# Shaping a nanobody for a Ureaplasma DUF4258 protein

The target is a DUF4258 domain-containing protein from Ureaplasma diversum, or possibly one domain of it. The site combines helix, strand and loop surfaces, with charged and polar groups beside hydrophobic ones.

Target sequence: MSYYGIIKYKLTDHAISRLKQREPKFKDMSNIMISAHINQRLNNIRPAYTDTNGYLVYIDPYNHGYSFLINQDNIVITYTKRSINKGDFYAKRRW

Starting nanobody: QVQLQESGGGLVQAGGSLRLSCAASGNDFKYFSMGWYRQAPGKEREFVAAITSRGRTNYADSVKGRFTISRDNAKNTVYLQMNSLKPEDTAVYYCASNPGEYWGQGTQVTVSS

The predicted pose of the binder on its target:
Amino acid sequence: MSYYGIIKYKLTDHAISRLKQREPKFKDMSNIMISAHINQRLNNIRPAYTDTNGYLVYIDPYNHGYSFLINQDNIVITYTKRSINKGDFYAKRRW
Amino acid sequence: QVQLQESGGGLVQAGGSLRLSCAASGNDFKYFSMGWYRQAPGKEREFVAAITSRGRTNYADSVKGRFTISRDNAKNTVYLQMNSLKPEDTAVYYCASNPGEYWGQGTQVTVSS
């Protein structure tokens, strides 16, 4: 049995960079290890909502102040602070 | 992490055309929505045009029918074709990404009457 055989979500380089900025423990991990860890966080939760840009928003169960933005193809686009007042950058664009 | 660089601005007569380019660094361009904003002196920055990763476009009402946004994922570049330019189009034009909120430094467009 391979612990790396259950990878549903693919991380962009941008998302990995944001993860390293927010959780210093990721700075010393390979991208494969980061991917496996984040997939473990995501495989047991459902998206909280879809934002105005069409991204599925998953609240990080390990850090409720942050969310993963994931597109319809299961690509983790970014990891961003969860703020009701902040999300307007996406809302101001007609995407 | 991602750097955006605009080019193609300049001075043009009313009724003329310009094409702006925005080159992006990095491997994630194809996953991002890209957009153009502009800011005239003394005014708030305003939305001009956007294109999603899948190619859907949106425009501000003031530019519909005159401006066309497009992208070339192989070149990591987004374009703004500006036709039938008016003096009120004079502004610094900024390229921006969504998500990530990366911004370029801007390129000046000046439309003389």

None of these binders has been made or tested, so every structure and outcome is computed. Numbering runs sequentially along each chain, without an antibody scheme.

At the start, the binder's CDR1 lies against target Thr12, Asp13, His14, Ile75 and Ile77. In CDR2, Arg54 forms a salt bridge with target Asp73, while CDR3 reaches target His14, Arg18, Tyr55, Ile77, Thr78 and Phe89. Each mutant is made from, and compared with, the best design so far, called the incumbent.

## 1. S53R

Q: Which better describes the S53R mutant: a stronger binder than the incumbent, or a weaker one?

A: A weaker one, by prediction. The binder's Ser53, in CDR2, has no steady target contact to lose, yet with arginine the complex has no reliable pose. The contacts leave this unexplained.

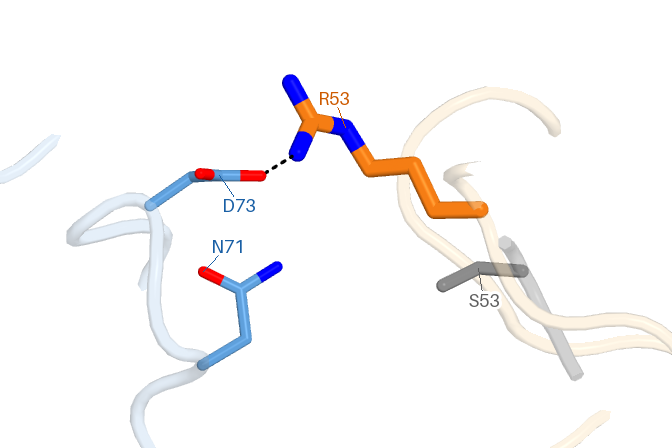
S53R near target Asn71 and Asp73, with the old side chain in gray, the new in orange and target residues in blue. Here and below, any dashes link polar atoms that lie close in one sampled model; the text follows the consensus of the predictions, so the two can differ.

## 2. T52S

Q: What does T52S do to the interaction with the target?

A: Nothing notable; the predicted interaction holds. Neither threonine nor serine at this CDR2 position steadily touches the target, so the missing methyl group seems to cost little. The starting design stays.

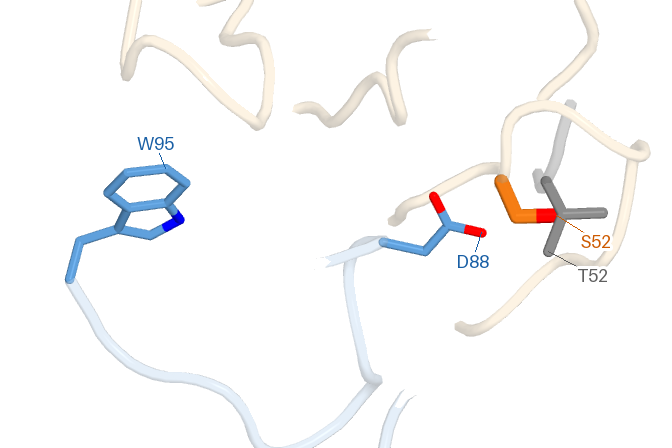
T52S with target Asp88 and Trp95.

## 3. P99G

Q: Is the P99G mutant predicted to be the better binder?

A: Yes, and it becomes the incumbent. In CDR3, Pro99 packs against target Tyr55, Ile77 and Thr78. Glycine trades that for a backbone-to-backbone hydrogen bond with target Gly87, and the pose shifts. Binder Ser33 now packs against target Asn53 and bonds to its backbone, and binder Asn58 reaches target Trp95.

Binder Asn98 loses target Phe89, and binder Tyr102 loses its hydrogen bond to target His14. Glycine's small size and flexible backbone plausibly permit a seating that outweighs these losses.

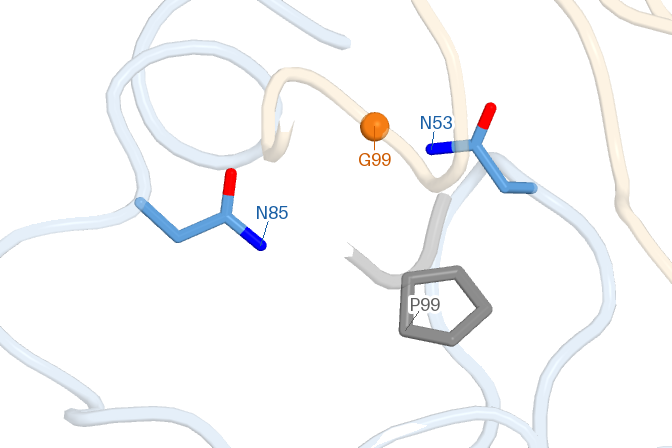
P99G with target Asn53 and Asn85, the old binder laid onto the new pose.

## 4. S53R

Q: With Gly99 in place, could S53R boost binding?

A: No, predicted binding stays level. The binder's Ser53 only grazes target Asn71, whereas arginine forms a salt bridge with target Asp73, and binder Tyr102 regains its bond to target His14. Pairing charges means stripping water from them, which may cancel the gain. The incumbent stays.

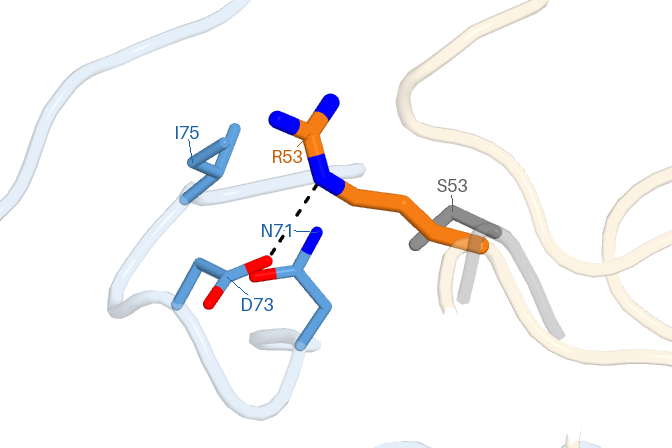
S53R with target Asn71, Asp73 and Ile75.

## 5. D28Q

Q: Does D28Q give better affinity than the incumbent has?

A: No, far poorer predicted affinity. In CDR1, Asp28 packs against target Thr12 and hydrogen-bonds to the backbone of target Asp13 and His14. Glutamine removes a like charge near Asp13, but no dependable pose remains. A short carboxylate is well suited to accepting backbone hydrogen bonds, and the longer, neutral amide probably cannot reproduce them.

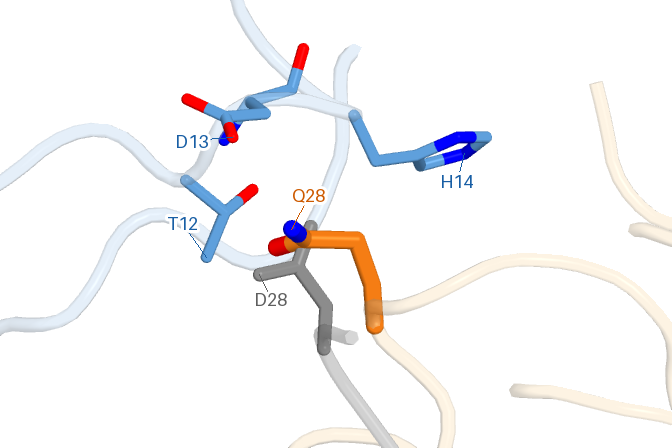
D28Q with target Thr12, Asp13 and His14.

## 6. E101Y

Q: Is the E101Y mutant a stronger or a weaker binder than the incumbent?

A: A much weaker one, in the prediction. In CDR3, Glu101 packs against and hydrogen-bonds to target His14 and Thr78, and forms a salt bridge with target Arg18. With tyrosine, the binder finds no convincing placement. A bulky, uncharged ring presumably cannot serve all three partners.

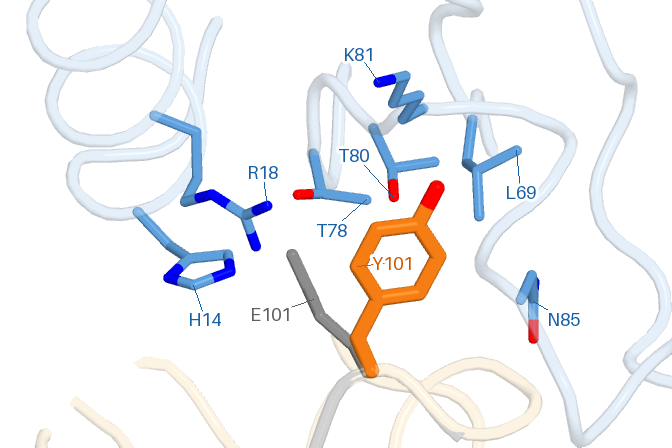
E101Y laid onto the earlier design's pose, with target residues including His14, Arg18 and Thr78.

## 7. T57I and N98S

Q: What do T57I and N98S together do to the interaction?

A: They are predicted to loosen it. In CDR2, Thr57 brushes target Trp95, while isoleucine makes no steady contact. In CDR3, Asn98 packs against and hydrogen-bonds to target Tyr55, while serine merely skims target Tyr55, Phe89 and Tyr90.

The pose shifts. Binder Tyr102 gains a bond to target His14, but binder Thr52 and Asn58 leave target Trp95, and binder Ser33 stops packing on target Asn53. The lost packing may explain the decline, though neither substitution can be singled out.

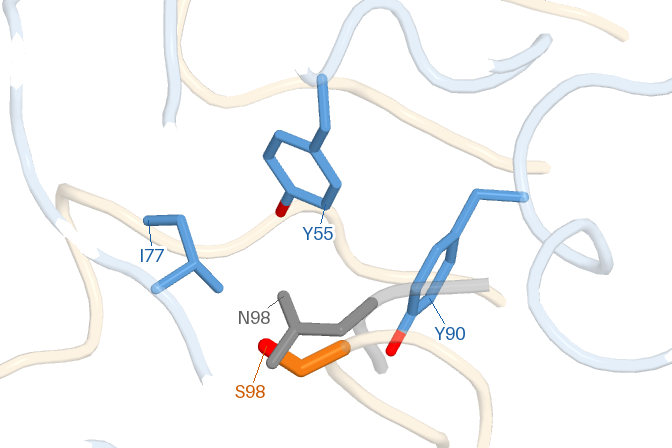
N98S with target Tyr55, Ile77 and Tyr90.

## 8. T52I

Q: Is the T52I mutant predicted to bind better?

A: No, it is predicted comparable. The binder's Thr52 rests against target Trp95, and isoleucine does the same, while binder Tyr31 adds packing on target Ile77. Extra hydrophobic bulk here apparently buys little, and Thr52 stays.

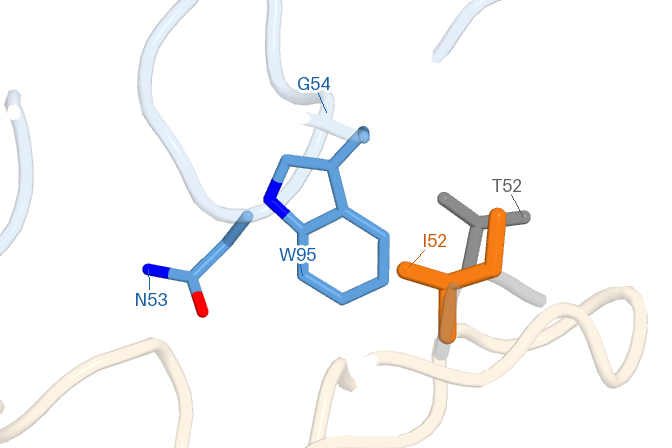
T52I with target Asn53, Gly54 and Trp95.

## 9. G99L

Q: Could G99L strengthen binding?

A: No, it is expected to reduce binding. The binder's Gly99 bonds to target Gly87 through its backbone, and with leucine the pose becomes uncertain. Since glycine also outperforms proline, this part of CDR3 probably needs either very little bulk or unusual backbone freedom.

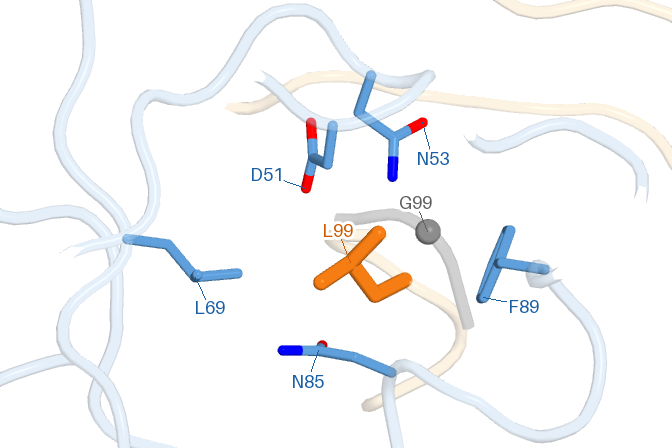
G99L with target Asp51, Asn53, Leu69, Asn85 and Phe89.

## 10. S33T

Q: Does S33T improve on the incumbent's affinity?

A: Yes, predicted affinity is better, and Thr33 is carried forward. Like serine, this CDR1 threonine packs against target Asn53 and Tyr55, bonds to the Asn53 backbone, and uses its own backbone to bond to Tyr55.

The pose shifts, bringing binder Phe47 and Asn58 against target Arg94 and giving binder Asn98 a backbone hydrogen bond to target Asn53. Threonine keeps the hydroxyl and adds a methyl branch, which may steady the local fit.

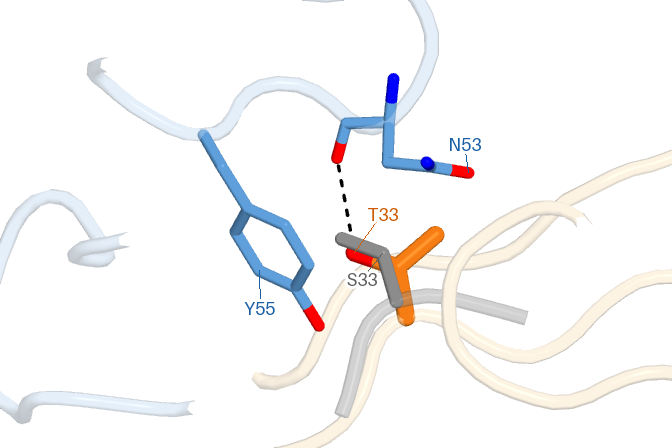
S33T with target Asn53 and Tyr55.

## 11. F32P

Q: Does F32P make a stronger binder or a weaker one?

A: A far weaker one, as modelled. In CDR1, Phe32 lays its ring against target His14 and Ile77, and the proline mutant has no trustworthy pose. Proline removes that broad surface and constrains the backbone beside binder Thr33; either could be responsible.

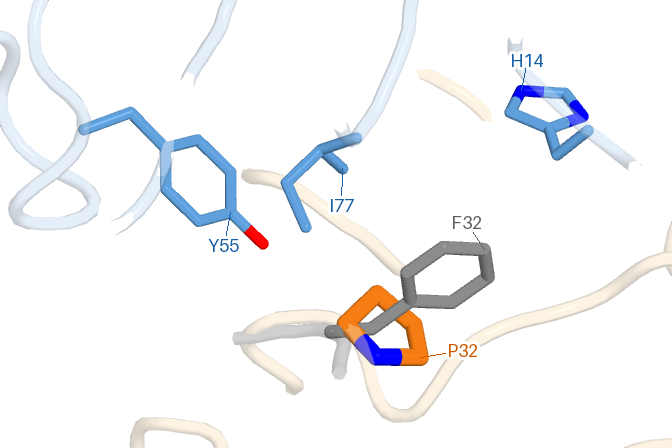
F32P laid onto the earlier design's pose, with target His14, Tyr55 and Ile77.

## 12. T52S and S53R

Q: What happens to the interaction when T52S and S53R are combined?

A: It is predicted to loosen. Binder Ser52 still packs on target Trp95, and binder Arg53 swaps serine's faint touch on target Asn71 for a salt bridge with target Asp73. However, binder Phe47 and Asn58 lose target Arg94, with Phe47 moving to target Arg93. Neither substitution is tested alone on this incumbent, but once again the extra salt bridge comes without an improvement.

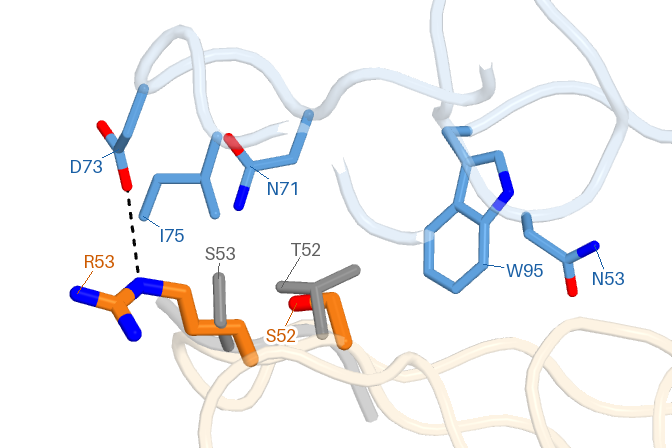
T52S and S53R with target Asn53, Asn71, Asp73, Ile75 and Trp95.

## 13. N58R

Q: Is the N58R mutant the better binder in the prediction?

A: Yes, and it takes over as the incumbent. In CDR2, Asn58 packs against target Arg94 and Trp95. Arginine keeps only Trp95 and sits near the like charge of target Arg93, while binder Phe47 also loses Arg94. These contacts do not readily explain the gain, although arginine's flat, charged tip can pair favorably with a tryptophan ring.

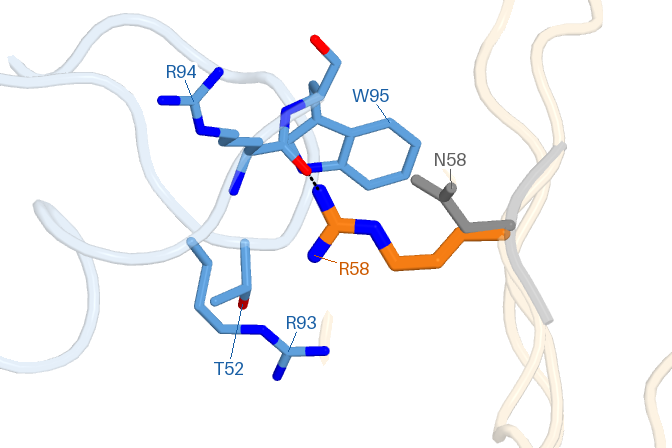
N58R with target Thr52, Arg93, Arg94 and Trp95.

## 14. N98F

Q: Could N98F boost binding?

A: No, computed binding stays level, so Asn98 remains. This binder residue packs against and bonds to target Tyr55, and its backbone bonds to target Asn53. Phenylalanine instead packs on Asn53 and bonds to Tyr55 through its backbone.

Binder Tyr31 and Tyr102 gain hydrogen bonds to target Asn71 and His14, respectively. Meanwhile binder Gly99 loses the backbone bond it now has to target Asn53, and binder Glu101 lets go of His14. The exchanges seem to balance.

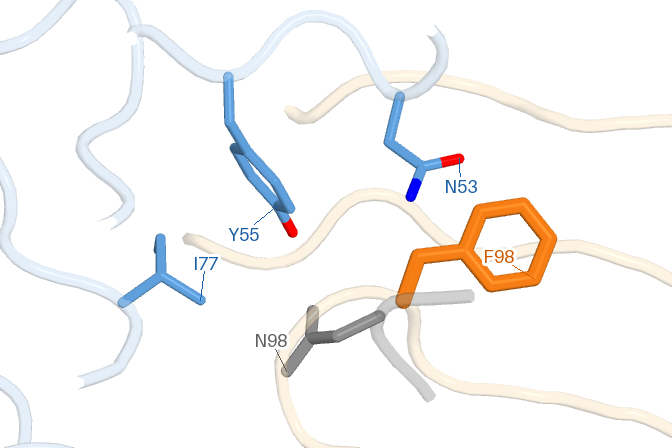
N98F with target Asn53, Tyr55 and Ile77.

## 15. M34Q and R56W

Q: Do M34Q and R56W together give better affinity than the incumbent has?

A: Yes, better predicted affinity, and both are kept. At CDR1 position 34, neither methionine nor glutamine steadily contacts the target. In CDR2, Arg56 scarcely reaches target Trp95, whereas tryptophan packs against it. Binder Tyr31 gains a backbone hydrogen bond to target Asn71, and binder Tyr102 bonds to target His14. Aromatic packing is an appealing explanation, but the two substitutions are never separated.

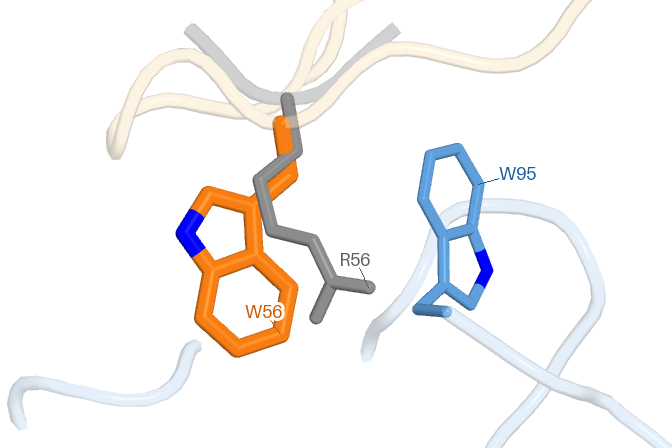
R56W with target Trp95.

## 16. S53D and R58K

Q: Is the mutant with S53D and R58K a stronger or a weaker binder?

A: A far weaker one, by prediction. In this incumbent, Arg58 packs on target Trp95 and bonds to the backbone of target Thr52; lysine keeps the charge but neither contact. The pose shifts, with binder Asp53 packing against and bonding to target His14, where serine only grazed target Asn71. Binder Tyr31 loses its bond to Asn71. Either substitution, or both, could drive the decline.

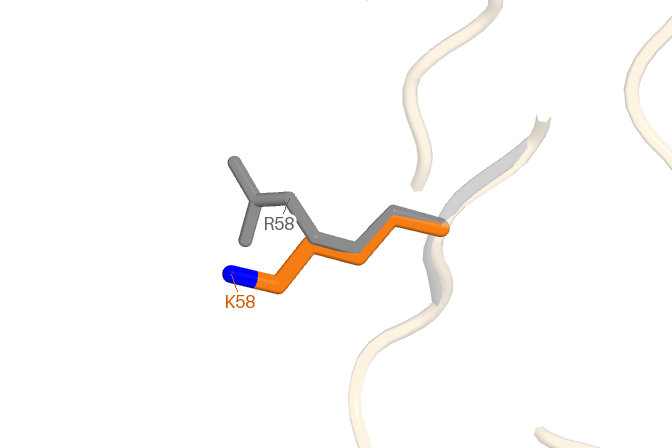
R58K, with the old binder laid onto the new pose and no target residue close enough to draw.

## 17. N98Y

Q: What does N98Y do to the interaction?

A: It is predicted to loosen it greatly. Binder Tyr98 packs on target His14, abandoning asparagine's contacts with target Asn53 and Tyr55. Binder Gly99 loses its bond to Asn53, and binder Glu101 loses both its packing on His14 and its bond to target Thr78. Phenylalanine is tolerated in an earlier incumbent, so ring size alone is an unlikely cause; the hydroxyl or the changed background may matter.

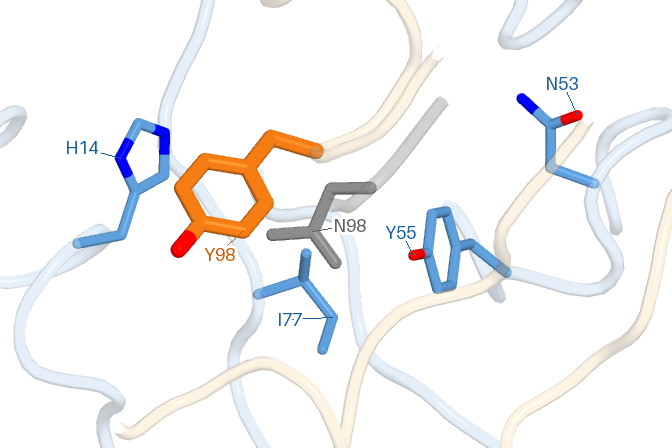
N98Y with target His14, Asn53, Tyr55 and Ile77.

## What this target asks of a binder

The best design is mutant 15, carrying S33T, M34Q, R56W, N58R and P99G. It is predicted to bind far better than the start, with a confidently modelled interface.

Final nanobody: QVQLQESGGGLVQAGGSLRLSCAASGNDFKYFTQGWYRQAPGKEREFVAAITSRGWTRYADSVKGRFTISRDNAKNTVYLQMNSLKPEDTAVYYCASNGGEYWGQGTQVTVSS

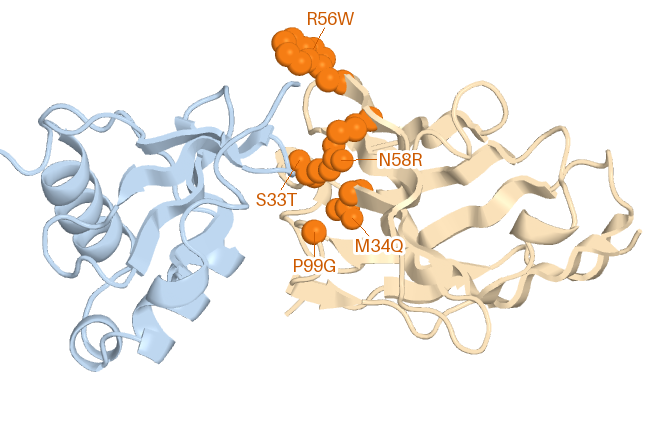
The final complex, with the target in pale blue, the binder in pale orange and side chains that differ from the start as orange spheres.

In CDR1, the predictions favor a short carboxylate, Asp28, against the backbone of target Asp13 and His14, and an aromatic Phe32 over target His14 and Ile77. They favor the small, branched, hydroxyl-bearing Thr33 beside target Asn53 and Tyr55. Binder Tyr31 covers target Lys10, Thr12 and Ile75, though it is never varied.

In CDR2, they favor broad, flat side chains around target Trp95: Arg58, and Trp56 as tested alongside Gln34. Position 52 is fairly tolerant, and the unvaried Arg54 supplies a salt bridge to target Asp73.

In CDR3, they favor glycine at 99 and an acidic Glu101 joining target His14, Arg18 and Thr78. Asn98 suits target Asn53 and Tyr55, with phenylalanine a comparable alternative where tried.

The predictions argue against glutamine at binder position 28, proline at 32, proline or leucine at 99, and tyrosine at 98 or 101. They also give no reason to put a charge at position 53, even when it makes a new salt bridge.